Researcher: The target is the Defence against restriction A C-terminal domain-containing protein from Eubacteriales.

Target sequence, possibly a single domain: MEKNAGYVIRESVLFDNKRGFAIAEHGNPKVPAPFVTWQFAEENGRRDYYWGHYHADEASAQKDFKDRAADYKRMYKVQEVKPRTIAQQMKEAAKLAEADRGRAAPKKTTPDRGDR

Starting nanobody sequence: AVQLQASGGGFVQPGGSLRLSCAASGFSVSTNVMGWFRQAPGKEREFVSAIMWYGGNTYYADSVKGRFTISRDNSKNTVYLQMNSLRAEDTATYYCAASSDEHPFFPEGYDYWGQGTQVTVSS

Modeller: All structures and binding outcomes here are computed predictions, not measurements.

Researcher: Numbering sequentially along each chain, the first mutant combines p.Trp53Val in CDR2 and p.His103Met in CDR3. The tryptophan rests against target Trp51, the histidine against target Ala5. What does the pair do to the strength of the complex?

Modeller: It greatly weakens it in the prediction, and no reliable pose emerges. Valine may be too small to replace the tryptophan's packing, but the two effects can't be separated. The starting sequence remains the working design.

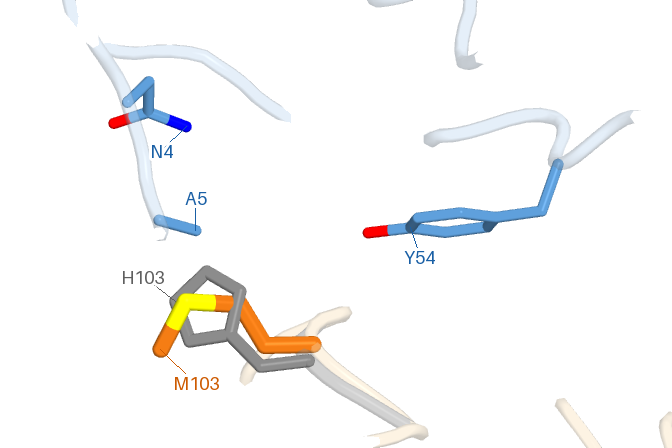
Binder p.His103Met with target Asn4, Ala5 and Tyr54; close-ups show old side chains gray, new ones orange and target residues blue. Dashes in these pictures mark polar contacts in a single prediction; the text counts only contacts that most of the models share.

Researcher: Binder Gly55 in CDR2 only grazes target Arg116. What happens to binding if we go with p.Gly55Asp?

Modeller: Predicted binding gets weaker, so glycine stays. The mutant can't be placed with confidence, and the contacts don't explain why aspartate costs something in this background.

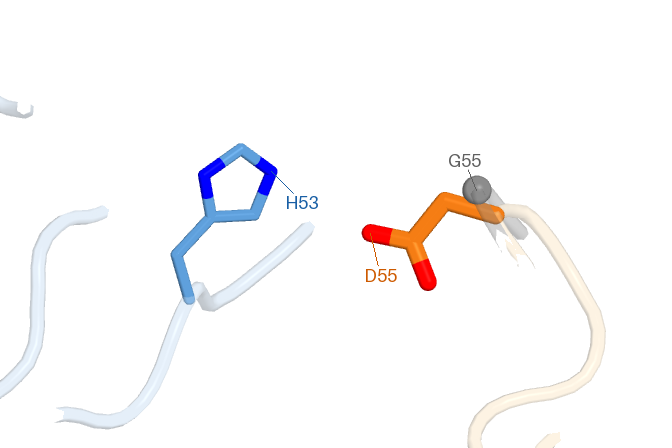
Binder p.Gly55Asp with target His53.

Researcher: In CDR3, His103 touches target Ala5, while binder Gly109 has no lasting contact. Will p.His103Arg with p.Gly109Tyr let the binder engage the target more strongly?

Modeller: No, far less strongly, as modelled, and neither is kept. There is no dependable pose to inspect. A long, charged arginine may suit the alanine's methyl group poorly, though this pair doesn't isolate it.

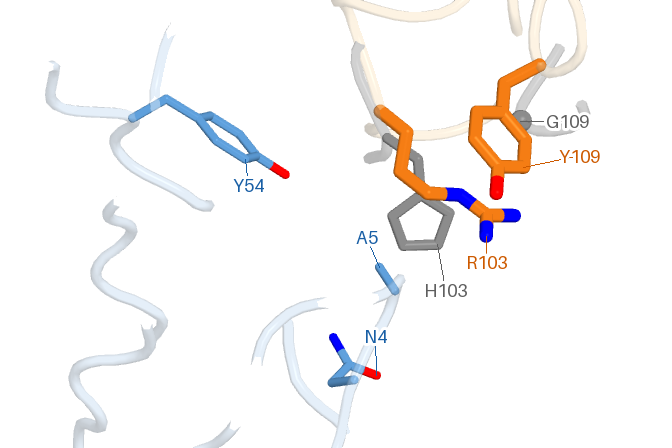
Binder p.His103Arg and p.Gly109Tyr with target Asn4, Ala5 and Tyr54.

Researcher: Take p.Gly56Asp, at a CDR2 position with no steady contact, and p.His103Ala, which removes the ring beside target Ala5. What do they do to the strength of the complex?

Modeller: Nothing notable is predicted. Neither new residue holds a contact with the target, which suggests the histidine's packing is dispensable here. The working design is unchanged.

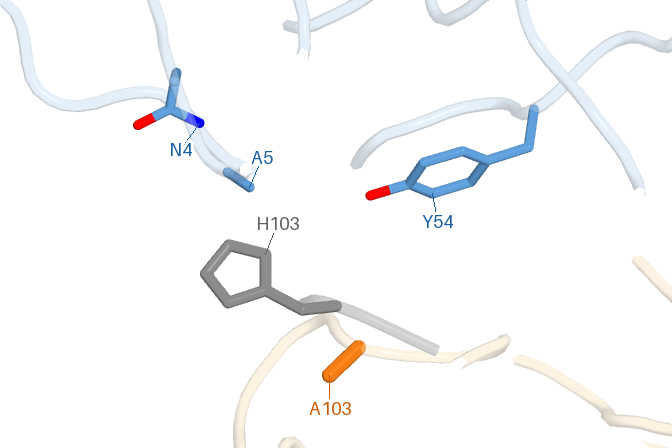
Binder p.His103Ala with target Asn4, Ala5 and Tyr54.

Researcher: Tyr59 in CDR2 and Pro104 in CDR3 both lie against target Tyr54, a strand residue, and Tyr59 also hydrogen-bonds to its backbone. What happens to binding with p.Tyr59Asp and p.Pro104Leu?

Modeller: It is expected to get weaker, so both are dropped. The pose is uncertain, but aspartate probably lacks the tyrosine's reach and packing surface, and losing proline may loosen the loop.

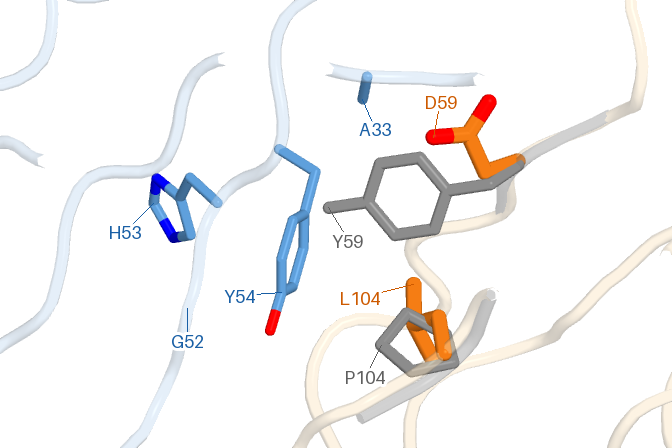
Binder p.Tyr59Asp and p.Pro104Leu laid onto the earlier pose, with target Ala33, Gly52, His53 and Tyr54.

Researcher: Phe105 in CDR3 nestles among target Pro32, Ala33 and Tyr54. Will p.Phe105Val let the binder engage more strongly?

Modeller: No, much less strongly by the prediction, with no convincing pose. This lone substitution points directly at position 105. A broad ring can bridge the target's loop and strand, which a short, branched valine presumably cannot. Phenylalanine stays.

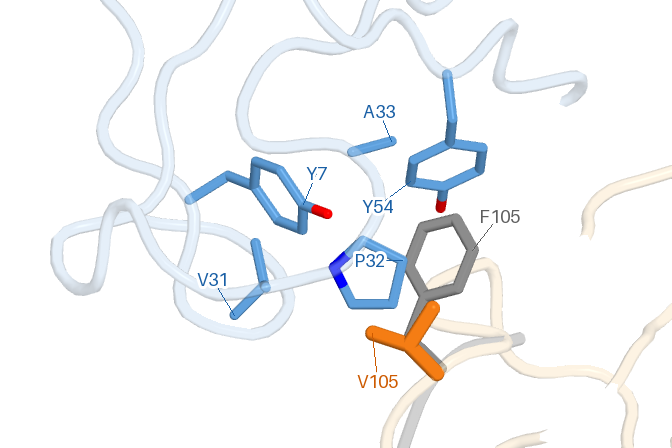
Binder p.Phe105Val laid onto the earlier pose, with target Tyr7, Val31, Pro32, Ala33 and Tyr54.

Researcher: The binder has its own Tyr54, in CDR2, which leans on target Trp51 and hydrogen-bonds to the backbone of target Gly52. Binder Asn57 brushes target Gly52 and His53. What do p.Tyr54Phe and p.Asn57Thr do to the complex?

Modeller: They weaken the modelled complex and aren't carried forward. No pose is trustworthy. Phenylalanine keeps the ring but lacks the hydroxyl, so a lost hydrogen bond is plausible, though threonine may contribute.

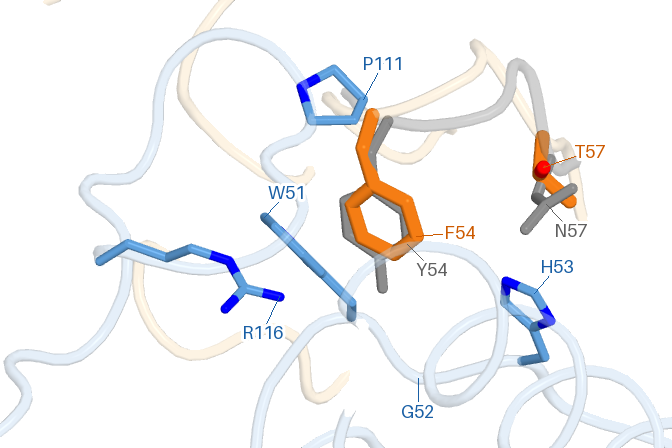
Binder p.Tyr54Phe and p.Asn57Thr with target Trp51, Gly52 and His53.

Researcher: Glu102 in CDR3 packs against target Tyr50 and Trp51 and hydrogen-bonds to the target backbone at Trp51 and Gly52, while its own backbone bonds to target Tyr54. What happens if we combine p.Glu102Asp with p.Gly109Tyr, at the glycine with no steady partner?

Modeller: Predicted binding improves, and both enter the working design. Asp102 keeps those hydrogen bonds and the Tyr50 contact, though not the Trp51 packing. Binder Tyr109 reaches target Ala5, and binder His103 gains a hydrogen bond to target Tyr54. The shorter acid may seat the loop better, the tyrosine may add useful surface, or both. It also casts suspicion on arginine in the earlier pairing with Tyr109.

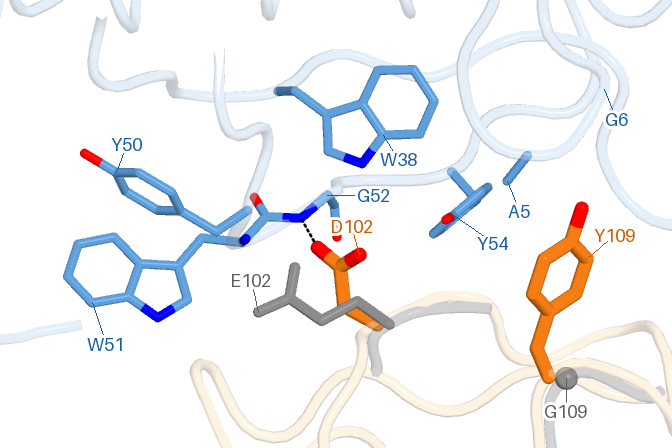
Binder p.Glu102Asp and p.Gly109Tyr with target Ala5, Tyr50, Trp51, Gly52 and Tyr54.

Researcher: Binder Tyr54 now lies over target Trp51 and Gly52, still with its hydrogen bond, and binder Tyr109 meets target Ala5. Will p.Tyr54Gln and p.Tyr109Val give stronger engagement?

Modeller: No, the computed engagement is far weaker, without a settled pose. Removing two aromatic rings probably costs packing in both places, in unknown shares. Both tyrosines stay.

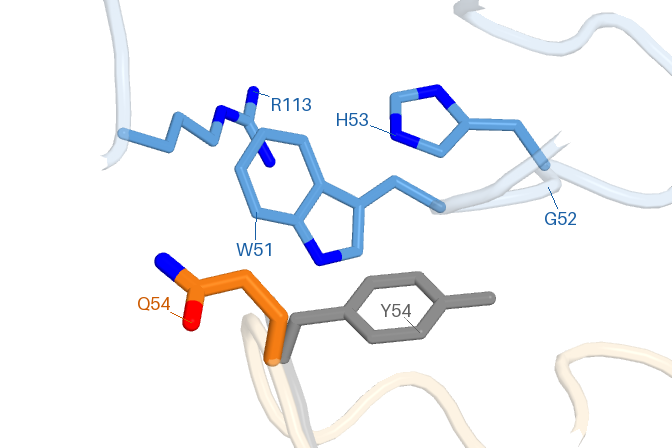
Binder p.Tyr54Gln laid onto the earlier pose, with target Trp51, Gly52, His53 and Arg113.

Researcher: Binder Asn57 skims target His53, and binder Tyr59 both packs and hydrogen-bonds at target Tyr54. What do p.Asn57Tyr and p.Tyr59Phe do to the strength of the complex?

Modeller: They are predicted to weaken it, so neither is kept. Tyr57 settles against target His53, and Phe59 retains the ring contact but loses the bond to the target backbone. That bond seems to be worth more than the added packing, although Tyr57 could carry its own cost.

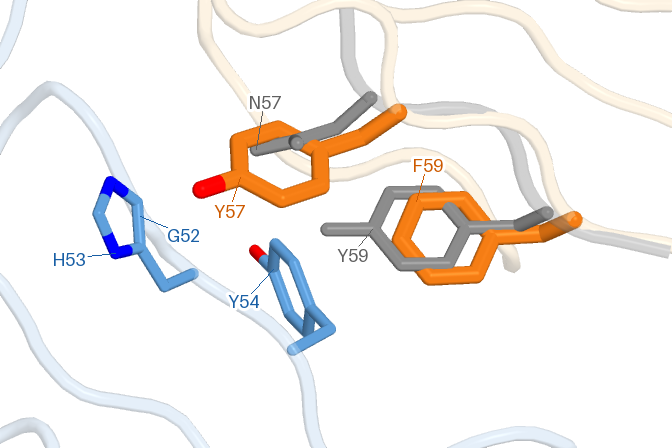
Binder p.Tyr59Phe and p.Asn57Tyr with target Gly52, His53 and Tyr54.

Researcher: Binder Tyr54 and Asp102 both hydrogen-bond to the backbone of the target's Trp51–Gly52 loop. What happens to binding with p.Tyr54Asn and p.Asp102His?

Modeller: It gets weaker in the prediction, and the binder shifts. Asn54 only grazes target His53, and His102 only grazes target Tyr54. Binder Met52 gains packing against target Tyr54, and binder Tyr59 against target Ala33, but binder His103 loses its hydrogen bond. The bonds to that loop likely help fix the binder's position. The working design stands.

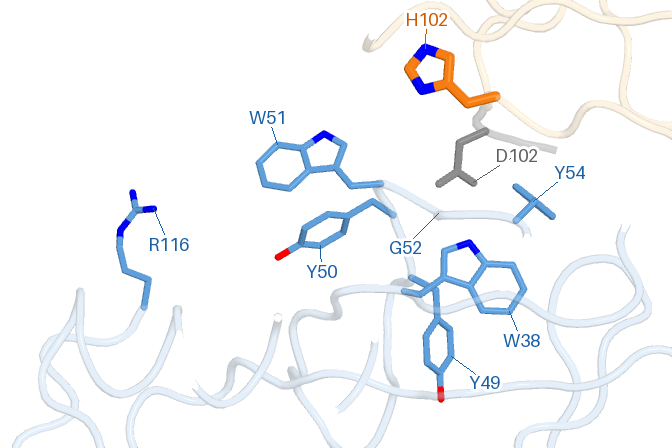
Binder p.Asp102His with target Tyr50, Trp51, Gly52 and Tyr54.

Researcher: Met52 in CDR2 makes only glancing contact with target Tyr54, while binder Tyr109 rests on target Ala5. Will p.Met52Val and p.Tyr109Val let the binder hold more strongly?

Modeller: No, it is expected to hold far less strongly, and both are discarded. No clear pose results. Valine may not reach Ala5 from position 109, or its branching at 52 may disturb CDR2.

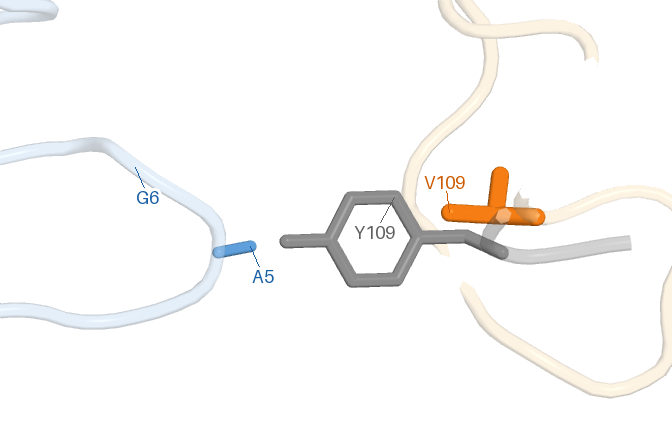
Binder p.Tyr109Val with target Ala5 and Gly6.

Researcher: Consider p.Tyr54Val and p.Asn57Val, replacing the binder's ring on target Trp51 and Gly52 and its light touch on target His53. What do they do to the complex?

Modeller: They sharply reduce its predicted strength and leave the pose unresolved. Valine offers neither a ring nor a side-chain hydrogen bond, which may matter at 54, but that position isn't isolated. Neither is adopted.

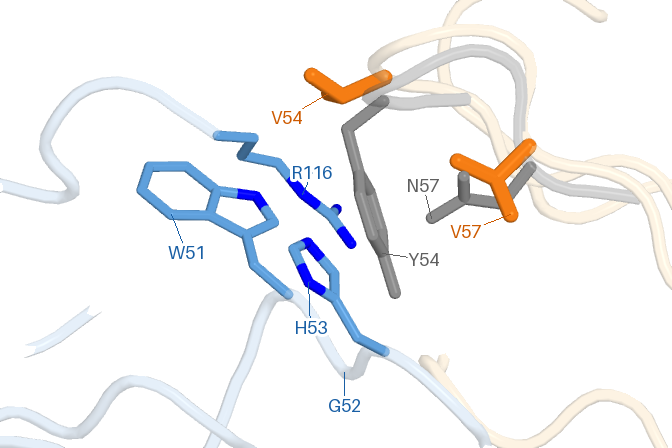
Binder p.Tyr54Val and p.Asn57Val with target Trp51, Gly52, His53 and Arg116.

Researcher: What happens if we go with p.Tyr54Met and p.Asp102Ile, at the two binder residues bonded to the target's Trp51–Gly52 backbone?

Modeller: Modelled binding gets much weaker, with no credible pose, so the working design holds. Hydrophobic side chains would probably leave those polar backbone groups without good partners.

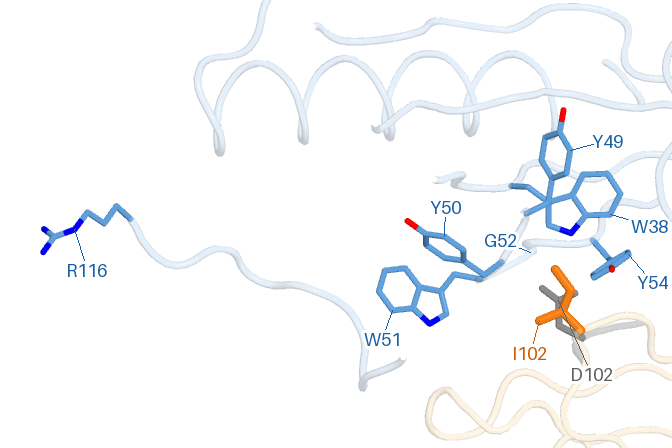
Binder p.Asp102Ile with target Tyr50, Trp51, Gly52 and Tyr54.

Researcher: Binder His103 currently touches target Ala5 and Trp38 and hydrogen-bonds to target Tyr54. Will p.His103Ile let the binder engage more strongly?

Modeller: Yes, more strongly in the prediction, and it joins the working design. Ile103 keeps only the Ala5 contact, while binder Phe106 gains packing against target Tyr7. A branched hydrophobic side chain may suit the alanine and help shape CDR3, and the histidine's hydrogen bond appears unnecessary.

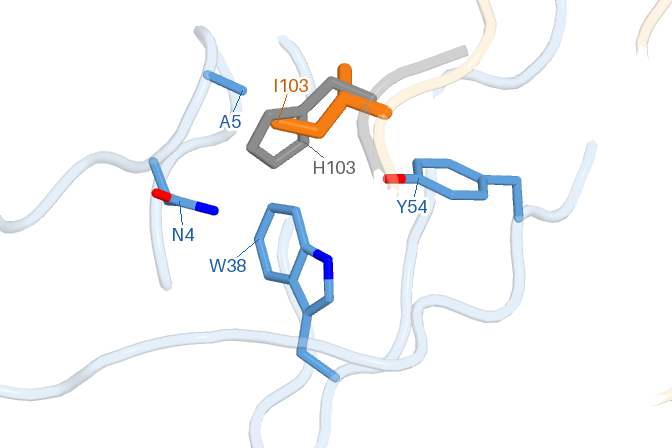
Binder p.His103Ile with target Asn4, Ala5, Trp38 and Tyr54.

Researcher: With binder Ile103 on target Ala5, and binder Phe105 among target Pro32, Ala33 and Tyr54, what do p.Ile103Val and p.Phe105Tyr do to the strength of the complex?

Modeller: They greatly weaken it, as computed, and neither is kept. Without a reliable pose the cause is uncertain. The added hydroxyl may crowd a largely nonpolar site, and valine offers less packing than isoleucine.

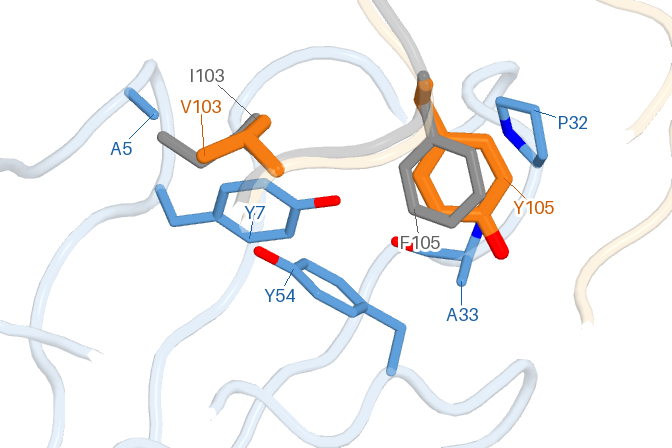
Binder p.Phe105Tyr and p.Ile103Val laid onto the earlier pose, with target Ala5, Tyr7, Pro32, Ala33 and Tyr54.

Researcher: Neither Asn32 in CDR1 nor Gly55 in CDR2 has a steady target contact in the working design. What happens to binding with p.Asn32Tyr and p.Gly55Asp?

Modeller: It is predicted to improve, and both are carried forward. Tyr32 makes no lasting contact, Asp55 just brushes target Gly52 and His53, and binder Phe106 loses its packing against target Tyr7. These contacts don't explain the gain. Aspartate alone is unfavorable in the starting sequence, so either Tyr32 or the altered CDR3 may make the difference.

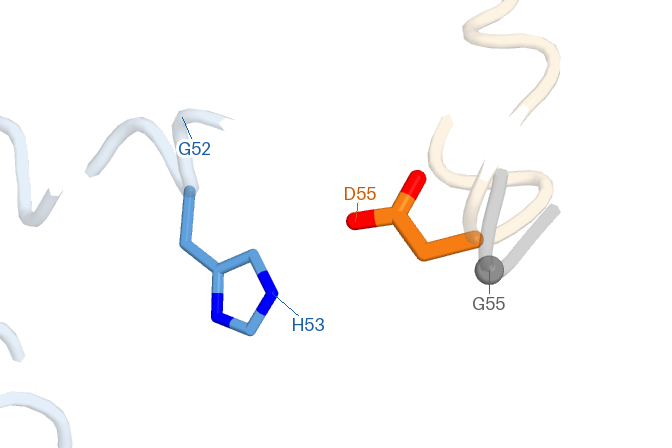
Binder p.Gly55Asp, with the old binder laid onto the new pose beside target Gly52 and His53.

Researcher: Which design comes out best overall?

Modeller: This working design, which carries p.Asn32Tyr, p.Gly55Asp, p.Glu102Asp, p.His103Ile and p.Gly109Tyr. It is predicted to bind far better than the start, with a confidently modelled interface.

Final sequence: AVQLQASGGGFVQPGGSLRLSCAASGFSVSTYVMGWFRQAPGKEREFVSAIMWYDGNTYYADSVKGRFTISRDNSKNTVYLQMNSLRAEDTATYYCAASSDDIPFFPEYYDYWGQGTQVTVSS

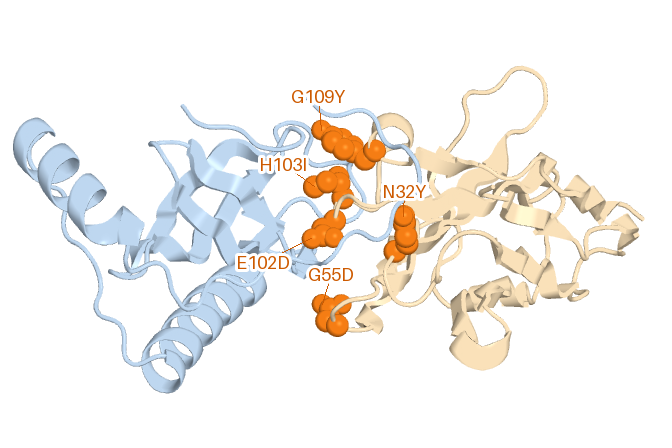
The whole final complex, with the target pale blue, the binder pale orange and side chains that differ from the start as orange spheres.

Researcher: So what does this target want from a binder?

Modeller: The predictions favor hydrogen bonds to its exposed backbone, surrounded by nonpolar packing. Binder Asp102, Tyr54 and Tyr59 bond to the backbones of target Trp51, Gly52 and Tyr54 respectively. That suggests a short acid at binder position 102, and tyrosines, with both ring and hydroxyl, at 54 and 59.

For packing, they favor binder Phe105 among target Pro32, Ala33 and Tyr54, and binder Ile103 and Tyr109 against target Ala5. Binder Pro104 also meets target Tyr54. Binder Phe106 covers target His26 and Val31, and framework Phe47 covers target Pro32, though no mutant tests those two.

They disfavor shrinking binder Phe105 to valine. With less certainty, because the substitutions come in pairs, they also argue against a hydroxyl at 105, arginine at 103, histidine or isoleucine at 102, and replacing the binder's tyrosines at 54, 59 or 109.